Changing an antibody against a MarR-type helix-turn-helix domain

The target, an HTH marR-type domain-containing protein from Schmittlotzvirus: MTVKLTHAQVKCLRAIANTTWGIRLISLNASGFSVTTVMRLSMLGYVNVENALVTLTDKGKEFIRFSVN

The starting antibody Fv: VH: EVQLVESGGGLVQPGGSLRLSCAASGYTSRYTAMNWVRQAPGKGLEWMGWILTLVGYTIYADSVKGRFTFSLDTSKSTAYLQMNSLRAEDTAVYYCARFDFPTENMYWGQGTLVTVSS VL: DIQMTQSPSSLSASVGDRVTITCKASQNIYEYLAWYQQKPGKAPKALIYSASTLESGVPYRFSGSGSGTDFTLTISSLQPEDFATYYCQQRDPDLWTFGQGTKVEIK

Predicted complex (target, then binder):
Amino acid sequence: MTVKLTHAQVKCLRAIANTTWGIRLISLNASGFSVTTVMRLSMLGYVNVENALVTLTDKGKEFIRFSVN
Amino acid sequence: EVQLVESGGGLVQPGGSLRLSCAASGYTSRYTAMNWVRQAPGKGLEWMGWILTLVGYTIYADSVKGRFTFSLDTSKSTAYLQMNSLRAEDTAVYYCARFDFPTENMYWGQGTLVTVSS
Amino acid sequence: DIQMTQSPSSLSASVGDRVTITCKASQNIYEYLAWYQQKPGKAPKALIYSASTLESGVPYRFSGSGSGTDFTLTISSLQPEDFATYYCQQRDPDLWTFGQGTKVEIK
């Protein structure tokens, strides 16, 4: 299984990674990231969405650590 | 199997309010959006917005911002559309439609008619 | 907002004809486009998602193609039950806009 994230998805993951405690959906949306992008990342297992708070999963953290973008 | 049943439509006077319900049953993933779509008589489909069932986050089309509100009662598996300050141009069949992000399937209810008239 | 323009607004065709309906987006929506069929008095029925992927249970005579801004729904051999209005819908970004519809009438 090969998953290639879009540029928008990678930028969104990086924005979430710059937070210690996660970031709320409304704050991501206000920063220019679509809620659809966040939900697709959640479906792919890169983020969790709990009580409108978005956090990286272990998969998301691993992607960021080994990504050059 | 996903089933959606709308209710609450009817005749209402201009300036009035009405709440529509959309009761969902069957398989439902955590990653869904409940859409509201309306269709005025003889016209096309108009997307009104959606509410994420996981967290209650809403997006509204500009045409309905400020007058219409989406909400959820997760204990009843029901979405609501609250319509305020109704106008004659809000006369339409109102559909709820459940979008499932994993499958990209869209499941529609049968629609409920709202008539705004004196 | 992304505007979706369908062509033609209506058409008449005979049973067995190949029917083509087009949909243009005002900006790049990649492949995030769905097609719907709606018969009089009924709720819309989803036919295609992701521009070309057929929904379960939809007859194979329906197909979709395109990406970016230009999309096509094709009915390879029109049947009497295909009399309906067809809509495209874009799903990128968060404002999910419908086209104005194309009415298909059977001669």

Binder residues carry H: or L: for the heavy or light chain, numbered sequentially along each; target residues have no prefix. The site is mostly helical, with Val35, Thr36, Met39, Arg40 and Met43 along one stretch and Leu25, Ile26, Asn29, Ser34 and the strand residue Val49 nearby.

All structures and binding outcomes here are computed predictions, not measurements. Each design is built on, and compared with, the best so far, called the parent.

We begin with H:Tyr31His, L:Ser52Thr and L:Arg91Thr. The tyrosine rests on Met39, the serine makes no lasting contact, and the arginine grazes Arg40. Predicted affinity improves greatly, and this design becomes the parent. H:His31 reaches both Met39 and Met43, while L:Thr52 stays off the target. L:Thr91 hydrogen-bonds to Arg40, H:Glu104 gains a salt bridge to it, and L:Pro93 gains a backbone hydrogen bond to Thr36. Removing a positive charge beside Arg40 plausibly helps, though the changes are not tested separately.

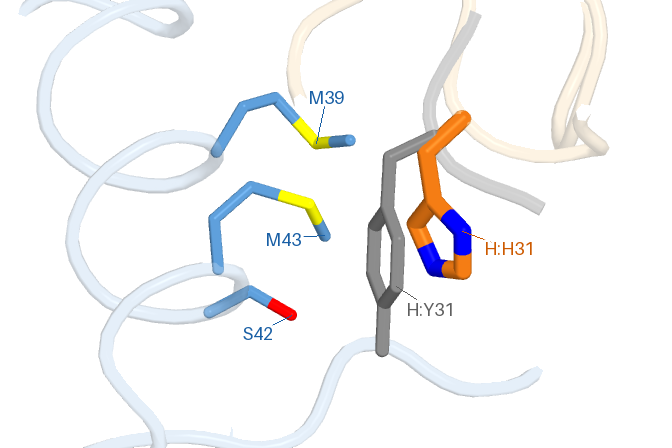
H:Tyr31His beside Met39, Ser42 and Met43, with the old side chain gray, the new one orange and target residues blue. Dashes in these pictures mark polar contacts in a single prediction; a bond that most other predictions lack is treated as absent in the text.

Next come H:Tyr57Phe and H:Pro102Ala. The tyrosine lies against Leu25, Ile26, Asn29 and Val35 and hydrogen-bonds to Asn29; the proline sits on Met43. Together the changes give a better predicted affinity, and both are kept. H:Phe57 holds the same neighbors without the hydrogen bond, and H:Ala102 only brushes Met43. The hydroxyl seems dispensable on this largely greasy patch, but the contacts do not explain the gain.

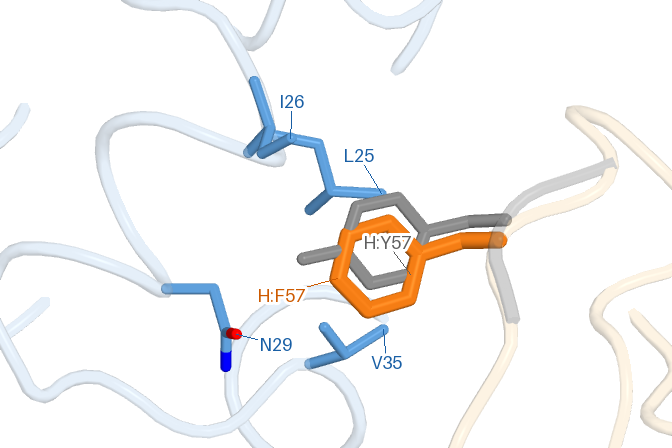
H:Tyr57Phe with Leu25, Ile26, Asn29 and Val35.

H:Phe57Pro and H:Phe101Leu replace two rings, the first on the Leu25 patch and the second across Thr36, Met39 and Met43. The prediction classes this design as strongly affinity-reducing, so the parent stays. No reliable binding arrangement emerges, leaving no contacts to read. Both replacements offer less surface, and proline also restricts the backbone, so either could be responsible.

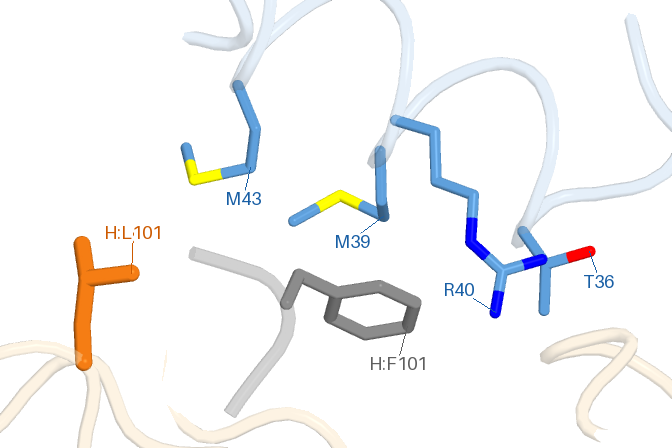
H:Phe101Leu laid onto the parent's pose, with Thr36, Met39, Arg40 and Met43.

H:Leu52Met, H:Phe57Tyr and H:Phe101Trp alter the same two rings, plus a leucine touching Val35 and Met39. In predicted binding, the result is far inferior to the parent and is dropped. The binder shifts on the target. H:Met52 adds Leu25, but H:Tyr57 keeps only Ile26 and Val35, H:Trp101 loses Met43, and the contacts with Val49 and Ala52 disappear. Tyrosine served at H:57 earlier, so suspicion falls more on the bulky tryptophan or the methionine.

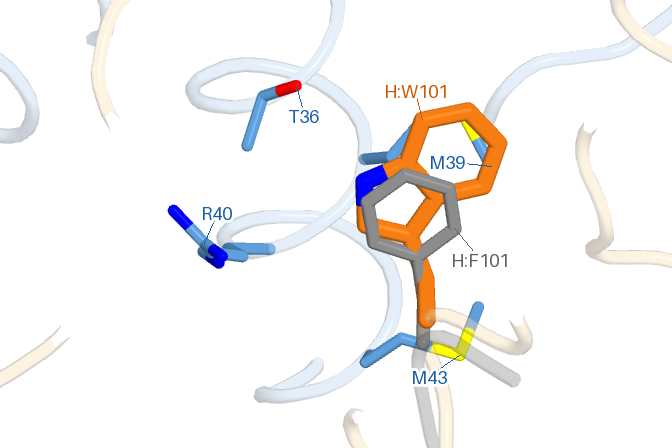
H:Phe101Trp with Thr36, Met39, Arg40 and Met43.

Of the residues replaced in H:Thr32Ala, L:Glu55Asp and L:Pro93Ser, only the proline engages the target, through a backbone hydrogen bond to Thr36. This set outperforms the parent in the prediction and takes its place. L:Ser93 keeps that bond, and the other two still make no steady contact. H:His31 now hydrogen-bonds to Ser42 and L:Trp96 to Thr36, and H:Phe101 reaches Arg40, although L:Asp92 loses a salt bridge to Arg40. The loops may simply settle better.

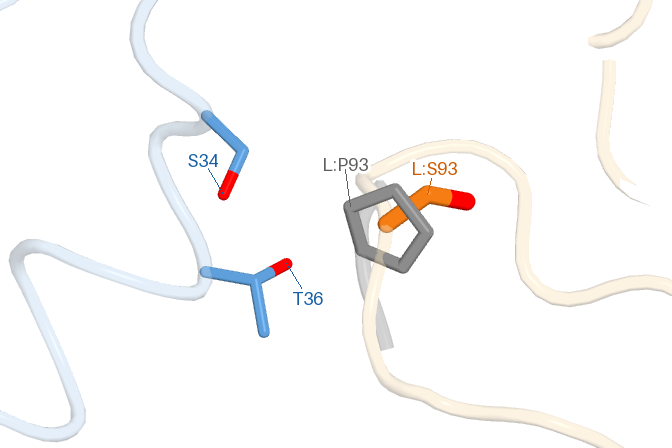
L:Pro93Ser with Ser34 and Thr36.

H:Phe101Ile comes paired with L:Tyr32Gln. The phenylalanine spans Thr36, Met39, Arg40 and Met43, while the tyrosine leans on Arg40 and hydrogen-bonds to Gln9. The predicted outcome is a large loss of affinity, and neither change is kept. The complex cannot be modeled with confidence. Aromatic faces pair well with arginine's flat, charged tip, and removing both rings beside Arg40 may be too much.

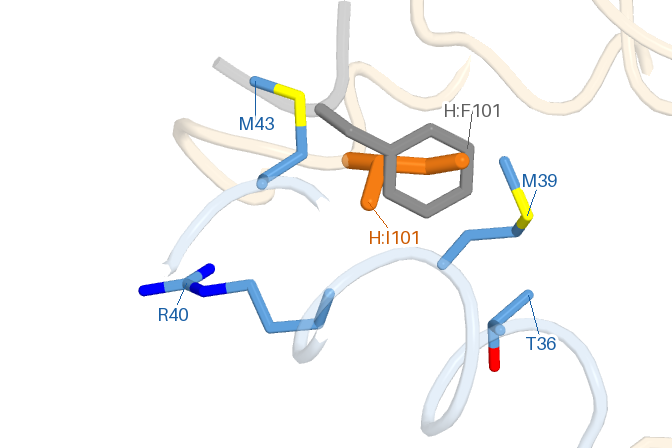
H:Phe101Ile with Thr36, Met39, Arg40 and Met43.

In H:Trp50Val and L:Asp94Asn, the tryptophan covers Val35. The aspartate nestles against Ser34 and Val35, hydrogen-bonding to Asn29, Thr36 and the backbone of Val35 and Thr36. Predicted affinity falls steeply, and the parent stands. H:Val50 no longer reaches the target, and L:Asn94 keeps its bonds to Asn29 and Val35 but loses Thr36. A carboxylate suits the exposed backbone NH groups at the start of a helix, which the neutral amide probably serves less well. The missing tryptophan may matter just as much.

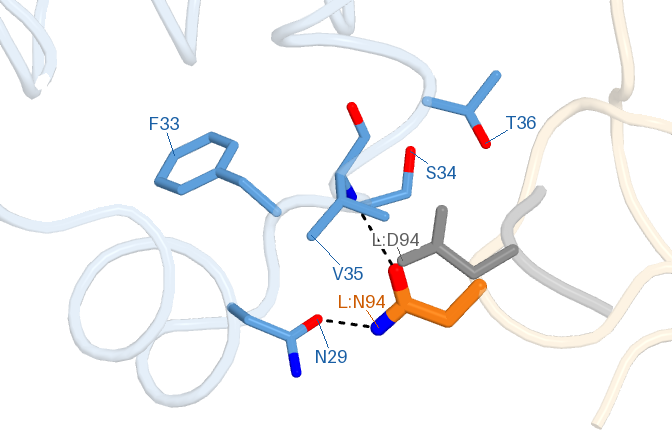
L:Asp94Asn with Asn29, Phe33, Ser34, Val35 and Thr36.

The next design carries H:His31Leu, L:Tyr32His and L:Trp96Asn. The histidine touches Met39, Ser42 and Met43, the tyrosine Gln9 and Arg40, and the tryptophan Thr36. With these changes, computed affinity is badly compromised, and they are discarded. H:Leu31 retains only Met43, L:His32 hydrogen-bonds to Arg40 but loses Gln9, and L:Asn96 leaves the target. H:Phe101 also slips off Arg40 and Met43, suggesting that the smaller neighbors support the central packing less well.

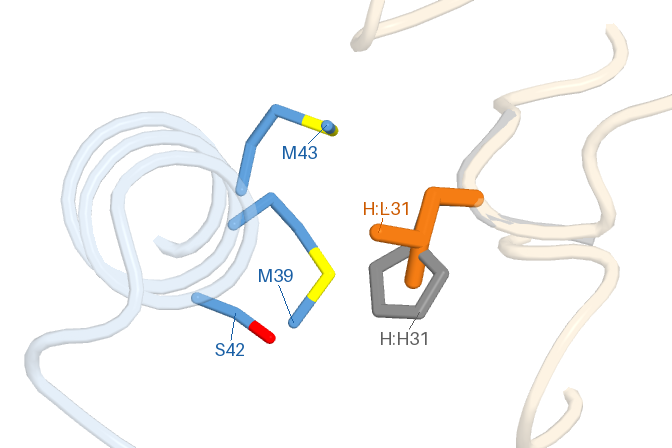
H:His31Leu with Met39, Ser42 and Met43.

H:Phe101Met and L:Ser93Met exchange the central ring and the serine whose backbone bonds to Thr36. The pair is predicted to be strongly affinity-reducing and is not carried forward. H:Met101 holds Met39 and Met43 but gives up Thr36 and Arg40, and L:Met93 merely skims Ser34 and Thr36. A flexible chain is probably a poor substitute for a broad ring here, though the lost backbone bond could contribute.

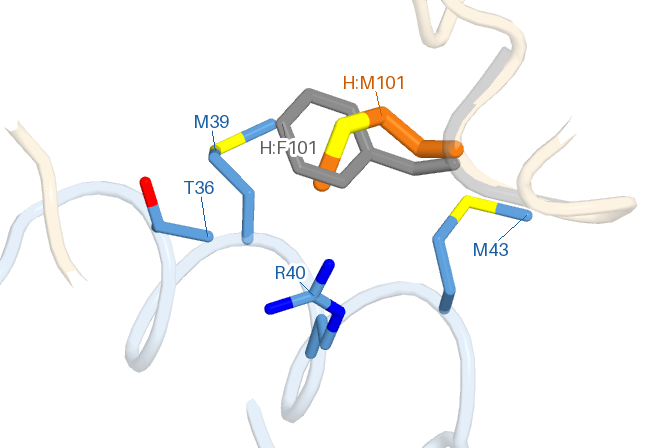
H:Phe101Met with Thr36, Met39, Arg40 and Met43.

H:Ala33Leu enlarges a residue with no steady contact, while L:Trp96Phe trims one that both touches and hydrogen-bonds to Thr36. For predicted binding, this design is superior to the parent and replaces it. H:Leu33 just reaches Thr36, L:Phe96 still presses against it, and L:Asp92 gains a backbone hydrogen bond to it. The H:His31 bond to Ser42, the L:Thr91 side-chain bond to Arg40 and the H:Leu52 contact with Val35 are lost. A better fit around Thr36 might compensate, but the contacts alone do not show why it wins.

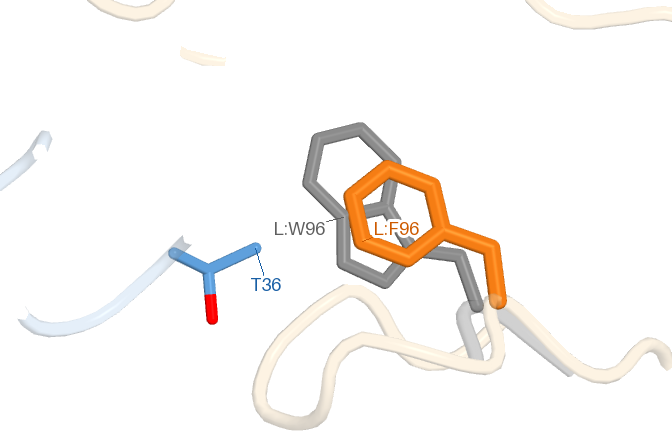
L:Trp96Phe with Thr36.

Then come H:Asn105Arg, L:Tyr30Asp and L:Asp92Tyr. The asparagine is off the target, the tyrosine rests on Thr6, and the aspartate makes that backbone bond to Thr36. The set roughly matches the parent in the prediction, so the parent is retained. H:Arg105 finds no partner, L:Asp30 hardly touches Thr6, and L:Tyr92 preserves the bond. These positions look tolerant, as makes sense for a contact made through the backbone.

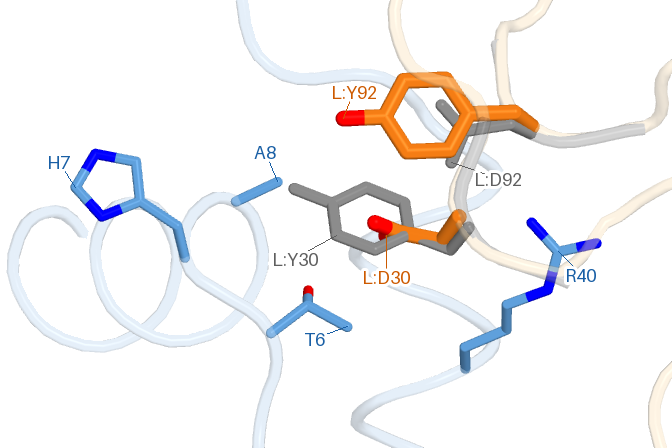
L:Asp92Tyr and L:Tyr30Asp with Thr6, His7, Ala8 and Arg40.

H:Leu52Met and H:Ala102Gly replace a leucine on Met39 and an alanine at the edge of Met43. The predicted outcome is a loss of affinity, and both are set aside. H:Met52 again adds Leu25, but H:Phe57 loses it, while H:Leu54 leaves Val49 and H:His31 leaves Met43. Both designs with this methionine show the same exchange at Leu25, so it may crowd its neighbor. Glycine, still just brushing Met43, could also loosen its loop.

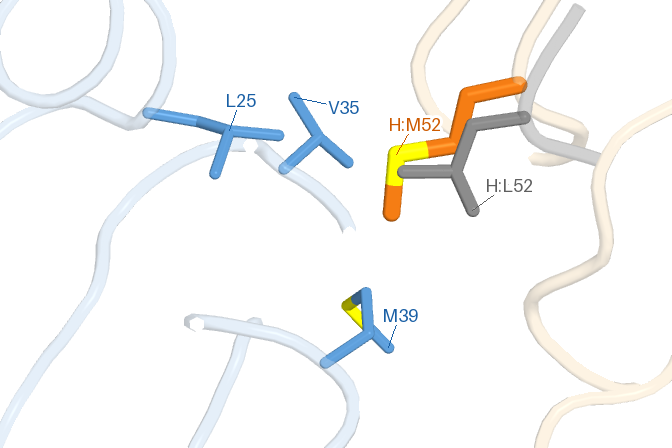
H:Leu52Met with Leu25, Val35 and Met39.

With H:His31Leu and H:Leu33Phe, the outgoing histidine lies on Met39 and Met43, and the outgoing leucine grazes Thr36. Predicted affinity is reduced, leaving the parent in place. H:Phe33 gains real packing on Val35, Thr36 and Met39, yet H:Leu31 keeps only Met39 and H:Leu54 loses Val49. In neither design does leucine at H:31 bridge the methionines as histidine does. Added contact in one spot apparently need not repay losses around it.

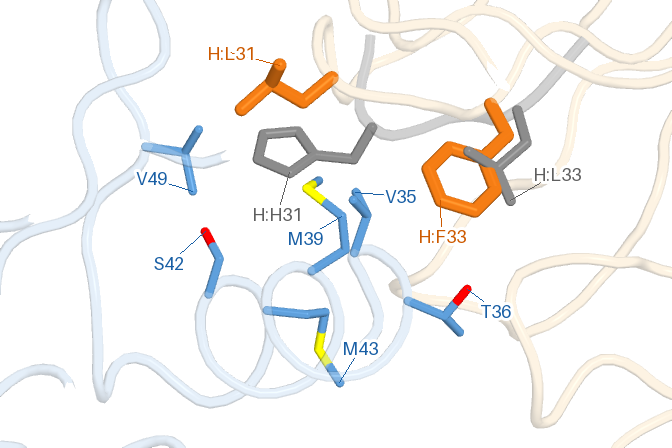
H:His31Leu and H:Leu33Phe with Val35, Thr36, Met39, Ser42, Met43 and Val49.

H:Phe101Ile returns, now with L:Tyr32Phe and L:Ser93Trp. The central phenylalanine and the tyrosine both touch Arg40, and the serine lightly meets Ser34 and Thr36. These changes compromise predicted affinity and are not kept. H:Ile101 holds Met39, Arg40 and Met43 but misses Thr36, L:Phe32 stays on Arg40, and L:Trp93 lies against Ser34. The penalty is milder than when isoleucine came with L:Gln32, which hints that a ring at L:32 helps, although the parents differ too.

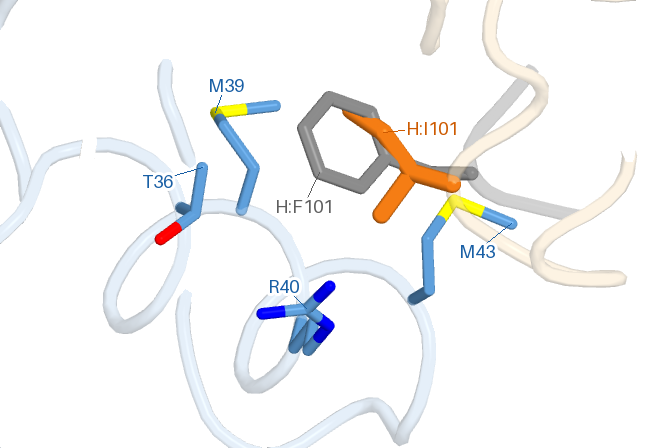
H:Phe101Ile with Thr36, Met39, Arg40 and Met43.

H:Ala102Trp, L:Tyr30Arg and L:Asp92Asn affect a glancing contact with Met43, packing on Thr6 and the backbone bond to Thr36, respectively. The prediction puts them in the affinity-reducing class, and the parent remains. H:Trp102 sits more fully on Met43 and the other two keep their contacts, so these offer no explanation. One possibility is charge: the light chain becomes more positive near Arg40.

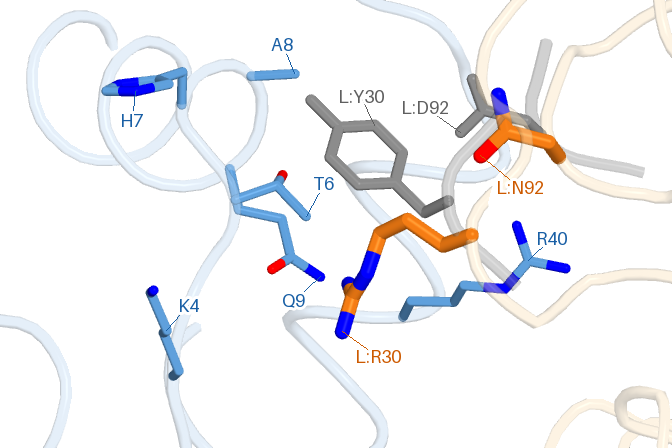
L:Tyr30Arg and L:Asp92Asn with Lys4, Thr6, His7, Ala8, Gln9 and Arg40.

H:Phe57Arg and L:Asp94Gly replace the ring on Leu25, Ile26, Asn29 and Val35 and the aspartate bonded to Asn29 and the backbone of Val35 and Thr36. The predicted binding is far inferior to the parent's, and the design is dropped. H:Arg57 hydrogen-bonds to Asn29 but abandons the packing, while L:Gly94 makes no lasting contact. A charged side chain presumably suits the greasy patch poorly, and glycine has no side chain to accept hydrogen bonds.

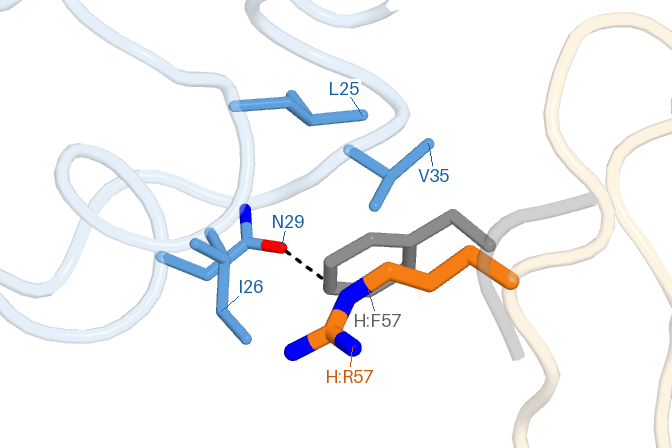
H:Phe57Arg with Leu25, Ile26, Asn29 and Val35.

H:Ile59Gln, H:Phe99Ile and L:Ser93Asp all alter light contacts: the first with Asn29, the second with Arg40, the third with Ser34 and Thr36. The set underperforms the parent by a wide predicted margin and is discarded. Both heavy-chain positions lose touch, L:Asp93 only grazes Thr36, and L:Asp94 trades its bond to Asn29 for one to Thr36. New hydrogen bonds to Arg40 appear, so the contacts hardly explain so large a drop. The old residues may help shape the loops.

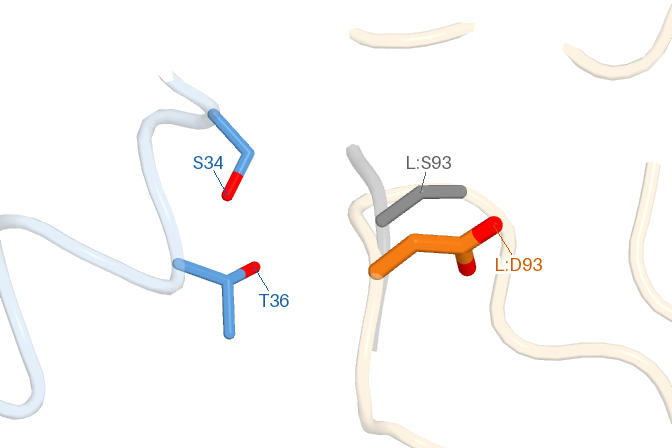
L:Ser93Asp with Ser34 and Thr36.

H:Leu33Ala, H:Leu54Thr and L:Asp94Tyr replace the leucine near Thr36, the leucine on Val49 and the aspartate at the start of the Val35 helix. The predicted outcome is a large loss of affinity, so the parent holds. No trustworthy model of the complex results. Alanine was tolerated at H:33 earlier, making a bulky tyrosine in the aspartate's polar niche a likelier cause, perhaps with weaker packing on Val49.

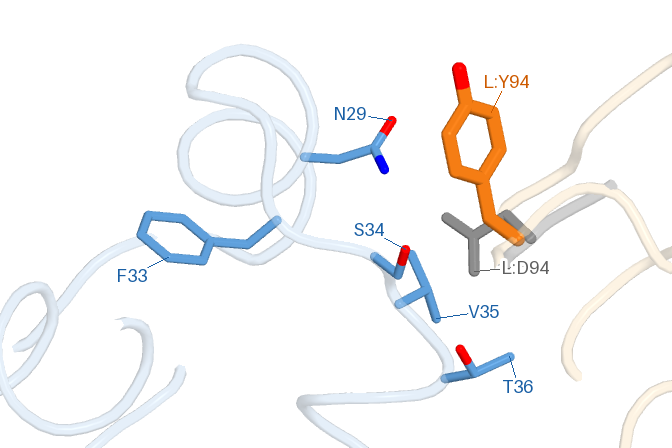
L:Asp94Tyr laid onto the parent's pose, with Asn29, Phe33, Ser34, Val35 and Thr36.

The best design overall is the one that introduced H:Ala33Leu and L:Trp96Phe. It also carries H:Tyr31His, H:Thr32Ala, H:Tyr57Phe, H:Pro102Ala, L:Ser52Thr, L:Glu55Asp, L:Arg91Thr and L:Pro93Ser. Its interface is confidently modeled, and it is predicted to bind far better than the start.

Its sequence: VH: EVQLVESGGGLVQPGGSLRLSCAASGYTSRHALMNWVRQAPGKGLEWMGWILTLVGFTIYADSVKGRFTFSLDTSKSTAYLQMNSLRAEDTAVYYCARFDFATENMYWGQGTLVTVSS VL: DIQMTQSPSSLSASVGDRVTITCKASQNIYEYLAWYQQKPGKAPKALIYSATTLDSGVPYRFSGSGSGTDFTLTISSLQPEDFATYYCQQTDSDLFTFGQGTKVEIK

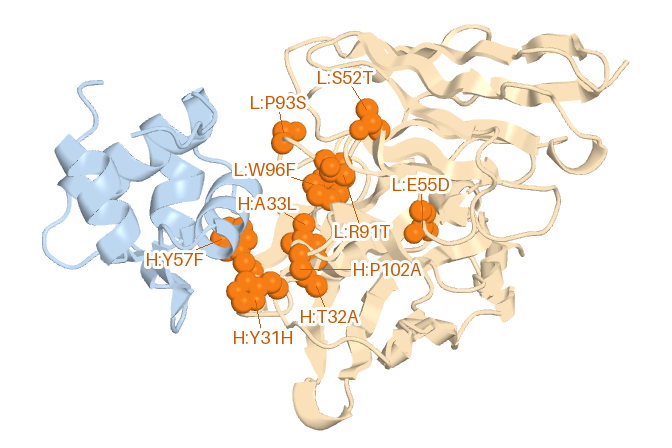
The final complex, with the target pale blue, the binder pale orange and side chains that differ from the start as orange spheres.

So what does this target want? Since changes came in groups, the lessons are inferences. The predictions favor phenylalanine at H:101 across Thr36, Met39, Arg40 and Met43, an aromatic ring at H:57 on the Leu25 patch, and aspartate at L:94 against the backbone of Val35 and Thr36. Around these, they favor histidine at H:31 bridging the methionines, tryptophan at H:50 on Val35, leucines at H:52 and H:54 on Met39 and Val49, and leucine at H:33 with phenylalanine at L:96 beside Thr36. Arg40 seems best met by a ring at L:32, a small polar residue at L:91 and glutamate at H:104.

The predictions argue against replacing H:Phe101 or L:Asp94, putting proline or a charge at H:57, crowding the interface with larger side chains, and adding positive charge near Arg40.